Designing a minibinder against the phosphatase KdsC

The surface covered by this 73-residue minibinder brings together both ends of the target chain and a neighboring patch of helices and loops. The target is 3-deoxy-D-manno-octulosonate 8-phosphate phosphatase, KdsC. All structures and outcomes here are model predictions, not experimental results.

Target sequence: MSVDALVRNIRFVAFDFDGVFTDDKVYVMEDGREAVRCFRGDGIGLQKLRALGIETAIISTEANPVVSARAKKLKIRCIQDCSDKRATLESLIHELGISLDQTAFVGNDINDLSCLRCVGLPIIVSNAHSDIIQYAAYRTRTPGGHGAVREICDWIEQSMQAPAVLSGRM

Starting binder: RLQIFNLGNPFVTVLIPEYGMYVPILPDGSYIRPDEESLRIAEEYLRSLSEEERERILRKAREAYEEYKRARQ

This is the structural model for those sequences.
């Protein structure tokens, strides 16, 4: 199996939200409300995956409704406030008729490990926790909240159309 | 000392110690990097290995892939 075959087999991409769509920072107001900052260009990337027939979803443990508000704007499926990301992931792919080897997961922290260890294409953002770096097939150049999602979408699109750029072979 | 990790994925990860860089190697020996500099670093390191070391990586990558497929059947 090659890198090209691995990426071209992907039919579903699940994303964590905090630290992936965001820079993992939060604005906290005096009244306790919170806000996050996302990268506008991620929406263009997600449209590319939709055009390729690749399903996408956000899977987040975060309860704050900002996750669903962003997902609604992006027009992608969102499951937030989940207690078990792997169980949620497996339920979604069962519903879609998709296998784990056709699934990519994008994470940034230790609570993503159960998903990263089971999917065919584990991806991390450049600012991911150091303890998960060794589990990823691909680590983005750009950080979460600064274009990492767009970079992943562009990379998958390019891989569907041509041999992988920036690849080697022993 | 060559460090090869099989962590449950359909590939193995090779550590390049000087850079703290982890490189995933697929069963056919292919790999991908996010940018040209990291690709050059990986190419240089892997080329510097002995034929025995490269064959060991490839064997472990094939084993990881087969183990992954069995666990998902």
């Amino acid at each position: 199996m090659s890198v090209d075959a691995l990426v071209r087999n992907i039919r579903f991409v699940a994303f964590d939200f905090d630290g992936v769509f965001t820079d993992d920072k939060v604005y906290v107001m005096e009244d306790g409300r919170e806000a996050v900052r996302c990268f506008r260009g991620d929406g263009i990337g997600l449209q590319k995956l939709r055009a390729l027939g690749i399903e996408t979803a956000i899977i987040s443990t975060e309860a704050n409704p900002v996750v669903s508000a962003r997902a609604k704007k992006l027009k992608i499926r969102c499951i937030q406030d989940c207690s078990d990301k792997r169980a949620t992931l497996e339920s979604l792919i069962h519903e879609l008729g998709i296998s784990l080897d056709q699934t990519a997961f994008v994470g940034n922290d230790i609570n993503d490990l159960s998903c990263l260890r089971c999917v065919g294409l584990p991806i991390i953002v450049s600012n991911a926790h150091s303890d998960i770096i060794q589990y990823a097939a691909y680590r983005t150049r750009t950080p979460g909240g600064h274009g990492a999602v767009r970079e992943i979408c562009d990379w998958i699109e390019q891989s569907m159309q041509a041999p992988a750029v920036l690849s080697g072979r022993m | 000392r060559l460090q090869i990790f099989n962590l449950g994925n359909p590939f193995v990860t090779v550590l390049i110690p000087e850079y703290g860089m982890y490189v995933p190697i697929l069963p056919d020996g292919s790999y991908i990097r996010p940018d040209e500099e990291s690709l050059r670093i990986a190419e240089e390191y892997l080329r510097s290995l002995s034929e025995e070391e490269r064959e060991r990586i490839l064997r472990k990558a094939r084993e990881a892939y087969e183990e992954y497929k069995r666990a998902r059947q």

Each trial mutates the working design, the best binder so far. Residues belong to the binder unless assigned to the target.

Trial 1 makes L7F and L26D. Leu7, in a loop, lies against target Gln134 and Tyr135, while Leu26, in strand 3, covers the target's first three residues. Once both mutations are made, the predicted interaction is severely undermined. No reliable complex emerges. Placing a charge beside target Val3 may be costly, but either mutation could be responsible.

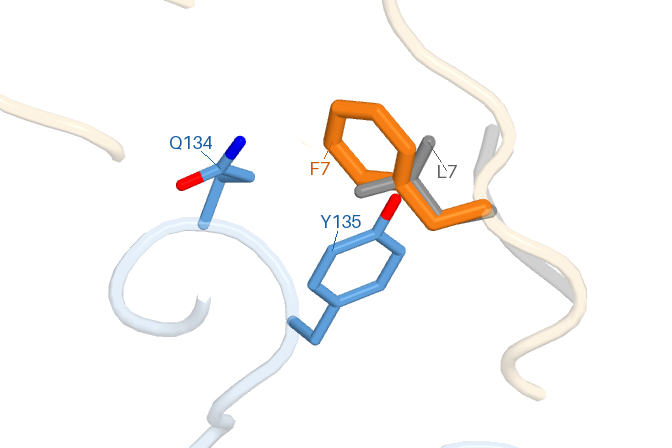
L7F beside target Gln134 and Tyr135, with the old side chain gray, the new one orange and target residues blue. Throughout, dashed lines are the polar contacts of just the one model drawn; a bond that most other predictions lack is treated as absent in the text.

Trial 2 makes E36M and E43S in helix 1. Glu36 touches target Leu166, and Glu43 grazes target Ser167 and Gly168. Our model suggests that the pair hardly affects recognition, and the starting design stays. Met36 keeps the contact and Ser43 makes no lasting one, so neither charge seems essential.

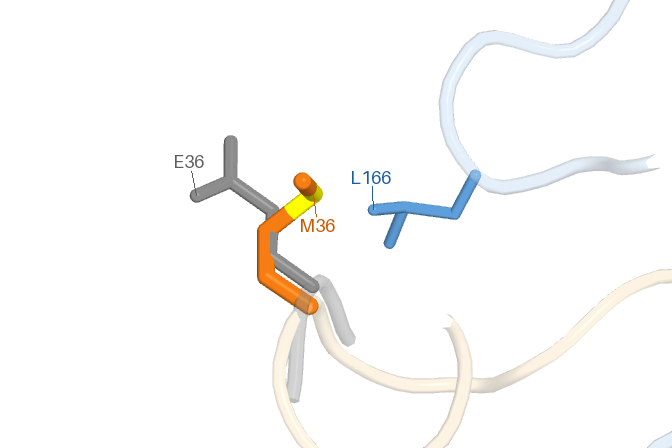
E36M beside target Leu166.

Trial 3 combines L26M, Y31F and L39H. Leu26 covers the target's N-terminus, Tyr31 in strand 4 meets target Gly168 and Arg169, and Leu39 in helix 1 meets target Leu166 and Ser167. So altered, the binder is predicted to bind less readily. Yet Met26 also reaches target Leu6, Phe31 keeps its partners, and His39 adds a hydrogen bond to target Ser167. The contacts do not explain the loss.

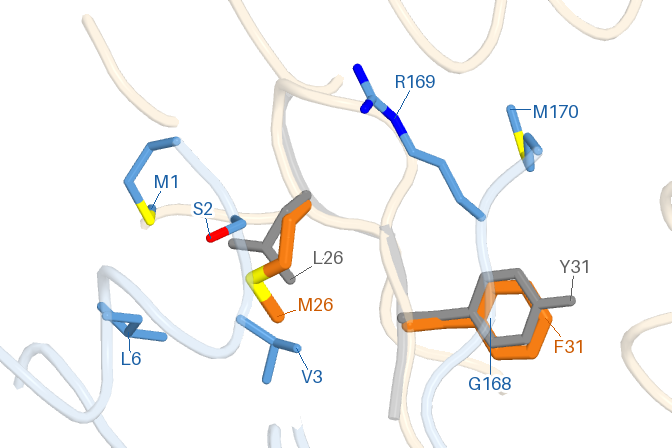
Y31F and L26M with target Met1 to Val3, Leu6 and Gly168 to Met170.

Trial 4 makes D28R and G29K. Loop residue Asp28 pairs its backbone with target Met1 and forms a salt bridge with target Arg169. Gly29, in strand 4, pairs its backbone with target Met170. From what the model says, these mutations likely diminish binding greatly. The binder finds no dependable placement, perhaps because two new positive charges repel target Arg169.

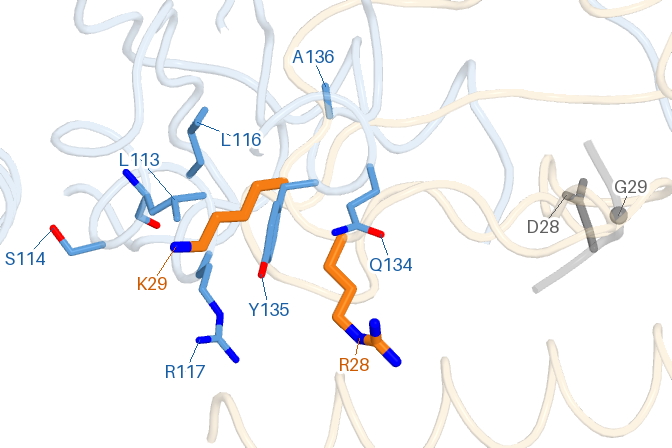
D28R and G29K overlaid on the earlier design's pose, with target residues including Leu116, Arg117 and Tyr135.

Trial 5 makes L26R, D35Q and R72Y. Leu26 rests on target Met1 to Val3, loop residue Asp35 touches target Arg141, and Arg72 in helix 2 hydrogen-bonds to the backbone of target Arg117 and Cys118. Compared with the working design, this variant is a far weaker predicted binder. It has no trustworthy pose to inspect, though a charge at position 26 is again a suspect.

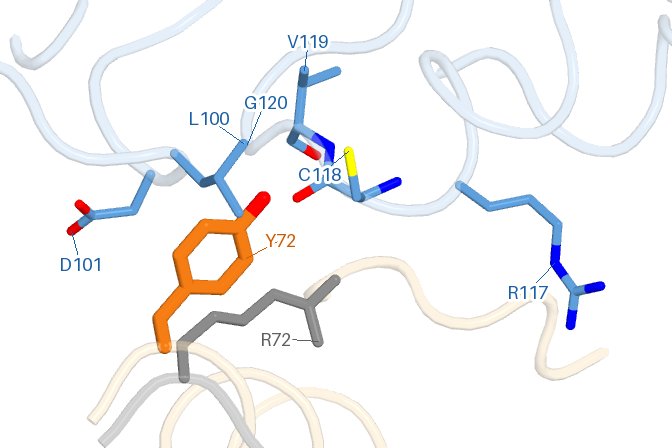
R72Y overlaid on the earlier design's pose, with target Leu100, Asp101 and Arg117 to Gly120.

Trial 6 pairs F11L with I57W. Phe11, in a loop, sits on target Pro122, Ala136 and Ala137, and Ile57 in helix 2 touches target Met170. The substitutions sharply reduce predicted affinity. The complex cannot be modelled with confidence. Leucine may underfill one nonpolar site, or tryptophan may crowd the other.

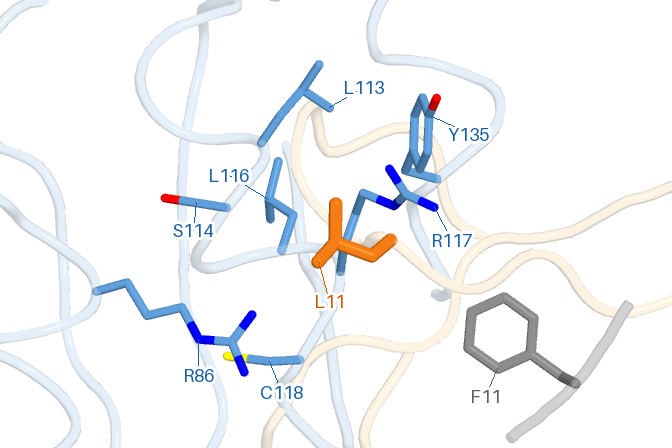
F11L overlaid on the earlier design's pose, with target residues including Leu116, Arg117 and Tyr135.

Trial 7 makes Q3K and R33F. Gln3, in strand 1, has no stable target partner, and loop residue Arg33 pairs its backbone with target Leu166. Once these are made, the modelled interaction is strengthened, and the variant becomes the working design. Lys3 stays off the target, Phe33 keeps the backbone bond, and neighboring Ile32 gains target Ala164 and Ser167. The ring may help settle this segment against the target's tail, though its effect is not isolated.

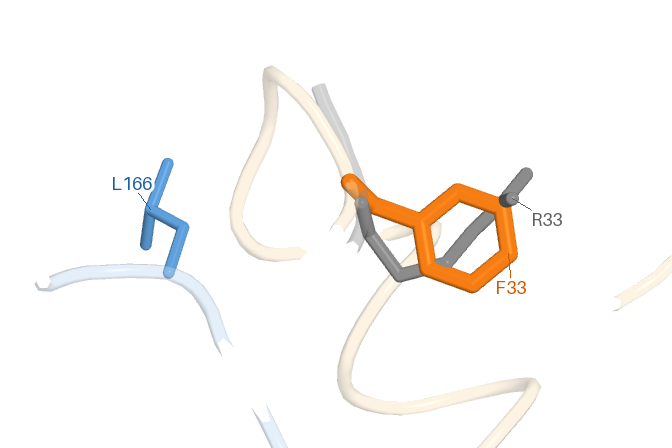
R33F beside target Leu166.

Trial 8 makes G29D and L39I. Gly29 bonds to target Met170, and Leu39 touches target Leu166 and Ser167. Our model suggests that the pair greatly hinders recognition. Ile39 keeps its partners and Asp29 gains a salt bridge with target Arg169, but Leu26 and Pro27 lose target Met1. A side chain at position 29 may displace the preceding turn.

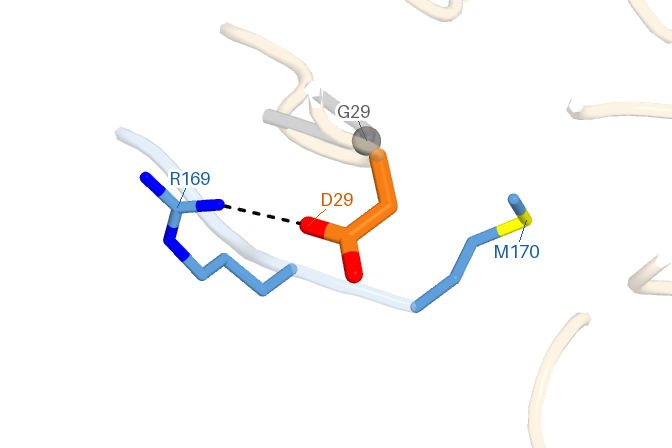
G29D with target Arg169 and Met170.

Trial 9 makes S30I and Y65V. Ser30, in strand 4, hydrogen-bonds to the backbone of target Val3, and Tyr65, in helix 2, leans on target Met1. The binder is now expected to bind much less readily. Ile30 touches target Val3 and Arg169 but has no hydroxyl for the bond. Val65, Leu26 and Pro27 all lose target Met1, suggesting a loosened hold on the target's N-terminus.

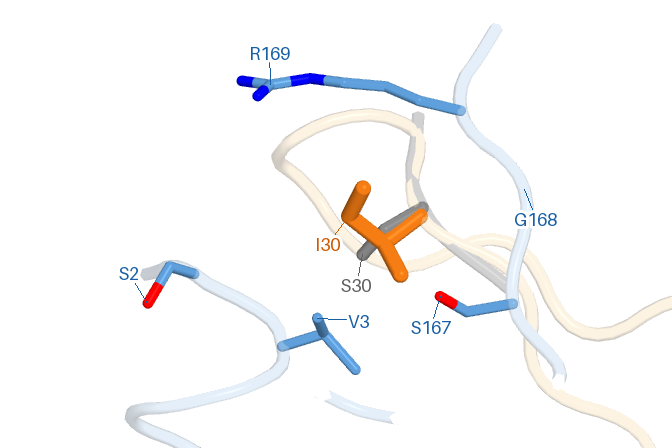
S30I with target Ser2, Val3 and Ser167 to Arg169.

Trial 10 makes F33T and R54E. Phe33 bonds to target Leu166, and Arg54, in helix 2, touches target Met170. According to the model, the pair likely diminishes binding. Glu54 keeps its contact and Thr33 adds a hydrogen bond to target Leu166, but Ile32 gives up the contacts gained in trial 7. This fits an indirect role for the ring.

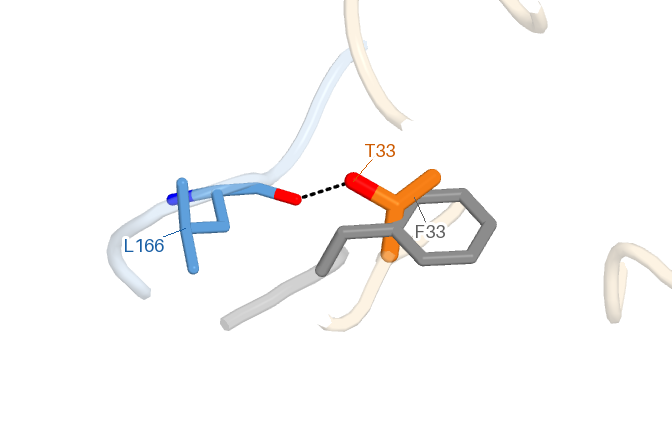
F33T beside target Leu166.

Trial 11 makes N9S and L39Y. Loop residue Asn9 hydrogen-bonds to the backbone of target Leu116, and Leu39 lies on target Leu166 and Ser167. This variant of the working design is a weaker predicted binder. Tyr39 adds a bond to target Ser167, but Ser9 loses its bond, as does Leu7 with target Arg117. Serine may be too short to anchor this loop.

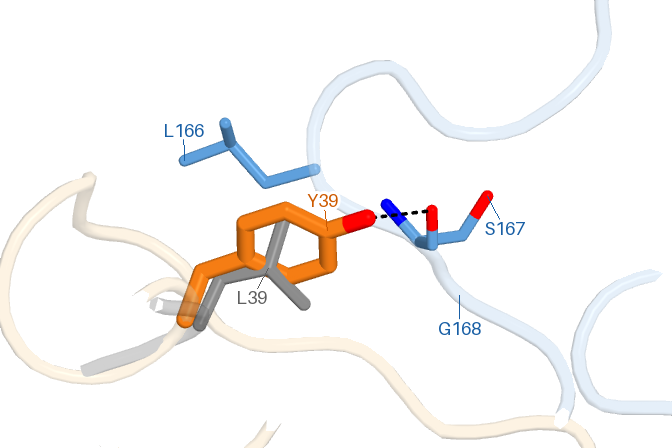
L39Y with target Leu166, Ser167 and Gly168.

Trial 12 makes three loop mutations, L7D, P27Y and D35W. Leu7 lies on target Gln134 and Tyr135, Pro27 touches target Met1, and Asp35 now only brushes target Arg141 and Leu166. The substitutions greatly reduce computed affinity. Asp7 forms a salt bridge with target Arg117, Tyr27 bonds to target Met1, and Trp35 meets target Arg141. However, the backbone bonds of residues 7 and 28 to target Arg117 and Met1 disappear, which may outweigh those gains.

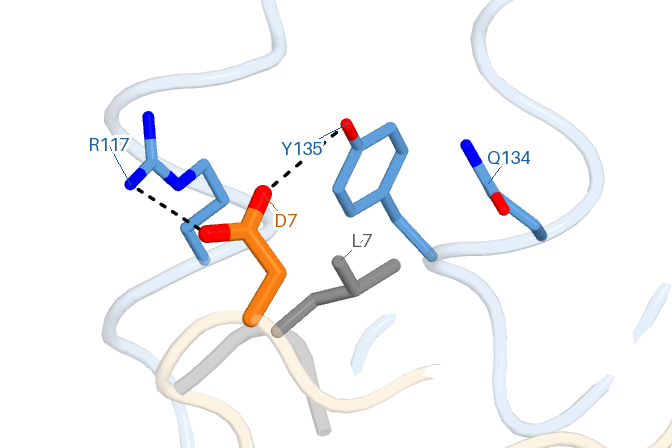
L7D with target Arg117, Gln134 and Tyr135.

Trial 13 makes I25V and I32M, in strands 3 and 4. Ile25 touches target Met170, and Ile32 sits among target Val3, Trp155, Ala164 and Ser167. Once both are made, the predicted interaction is strengthened, and both are carried forward. The new side chains keep the same partners, while Leu26 gains target Leu6, Tyr31 gains target Met170, and Asp28 loses its salt bridge. Smaller valine and flexible methionine may let the strands fit more closely.

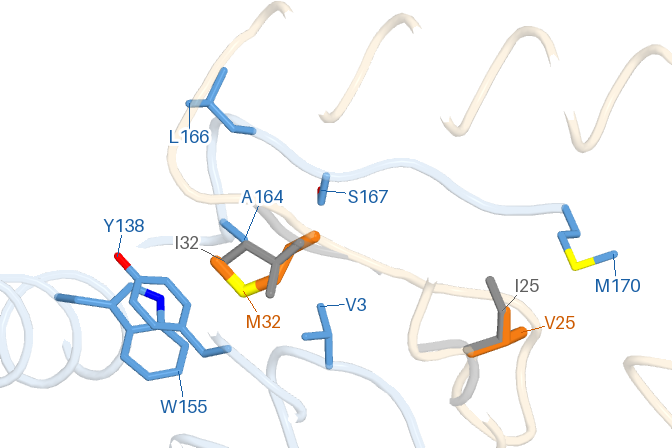
I32M and I25V with target residues including Val3, Trp155, Ala164, Ser167 and Met170.

Trial 14 makes P34R and E43A. Loop residue Pro34 rests on target Tyr138 and Arg141, and Glu43 skims target Ser167 and Gly168. Our model suggests that the pair hinders recognition. Arg34 gains a hydrogen bond to target Tyr138 and a salt bridge with target Glu151, while Ala43 has no lasting partner and Phe11 and Tyr22 each lose a contact. Proline's rigidity may be worth more than the new polar bonds.

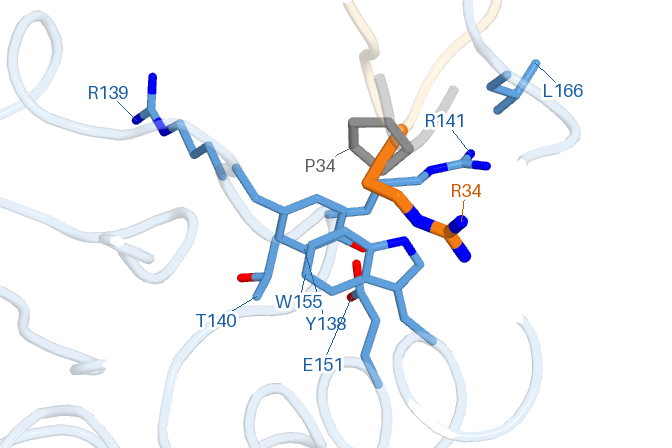
P34R with target residues including Tyr138, Arg141 and Glu151.

Trial 15 makes L26M and G29Q. Leu26 covers target Met1 to Val3 and Leu6, and Gly29 bonds to target Met170. With these mutations, the binder is predicted to bind far less readily. Gln29 keeps the backbone bond and touches target Met170, but Met26 loses target Met1 and Ser30 loses packing against target Val3. Either mutation could distort this turn.

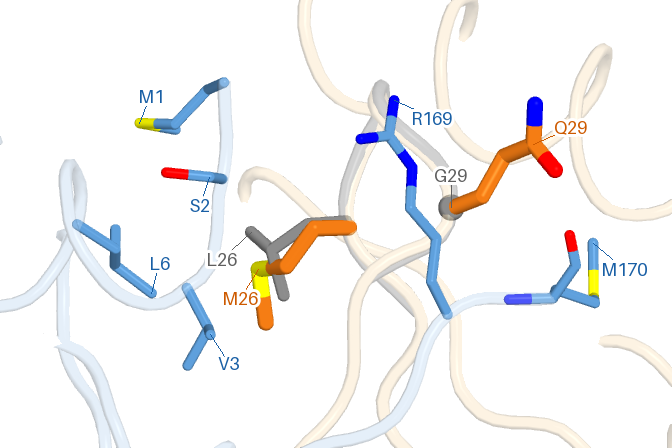
L26M and G29Q with target Met1 to Val3, Leu6, Arg169 and Met170.

Trial 16 combines F33Y, L39R and L58Y. Phe33 bonds to target Leu166, Leu39 touches target Leu166 and Ser167, and Leu58, in helix 2, has no consistent target contact. From what the model says, the set likely enhances binding, and it is kept. Arg39 leaves the interface, Tyr33 now lies against target Leu166 and Ser167, Tyr58 reaches target Met170, and Asp28 regains its salt bridge. The tyrosines plausibly enclose the target's tail better, but no single mutation can be credited.

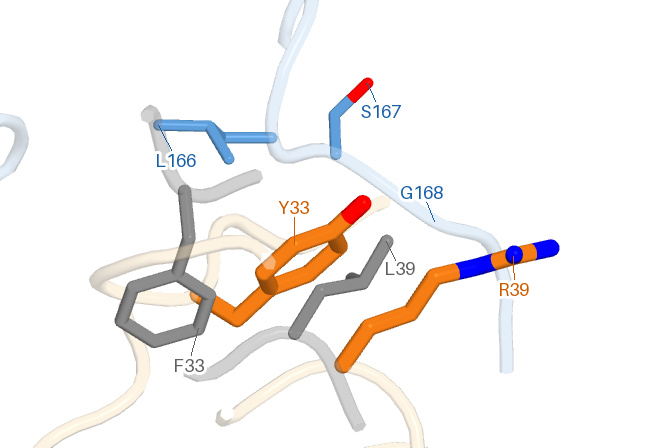
F33Y and L39R with target Leu166, Ser167 and Gly168.

This is the best design overall, differing from the start by Q3K, I25V, I32M, R33Y, L39R and L58Y. It is predicted to bind far better than the starting binder, through a confidently modelled interface.

Final binder: RLKIFNLGNPFVTVLIPEYGMYVPVLPDGSYMYPDEESRRIAEEYLRSLSEEERERIYRKAREAYEEYKRARQ

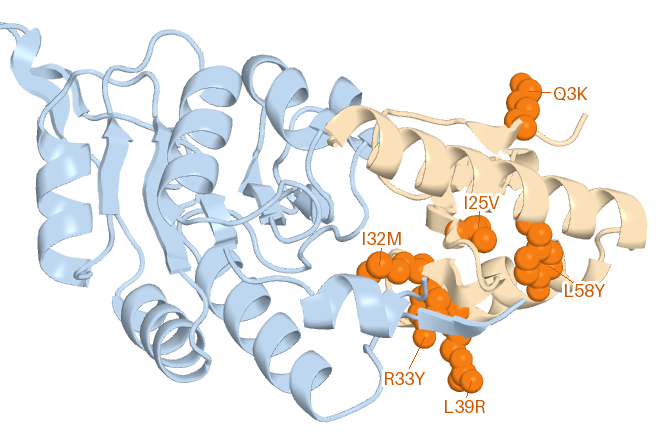
The final complex, with the target pale blue, the binder pale orange and side chains that differ from the start as orange spheres.

The predictions favor a binder that holds both ends of the target chain. Residues 28, 29, 31 and 33 make backbone bonds to target Met1, Met170, Gly168 and Leu166, respectively. Around them, the preferred side chains are leucine at 26, aspartate at 28, glycine at 29, a small hydroxyl at 30, a flexible nonpolar chain at 32 and an aromatic ring at 33. Val25, Leu46, Ile57 and Tyr58 surround target Met170 with nonpolar surface, and Tyr65 covers target Met1. On the neighboring patch, Leu7 and Phe11 supply hydrophobic packing while Asn9 bonds to the target backbone.

Since mutations always come in groups, these preferences are inferences. The predictions argue against charge at 26, any side chain at 29, and new salt bridges gained at the expense of existing backbone bonds or packing around the target's N-terminus.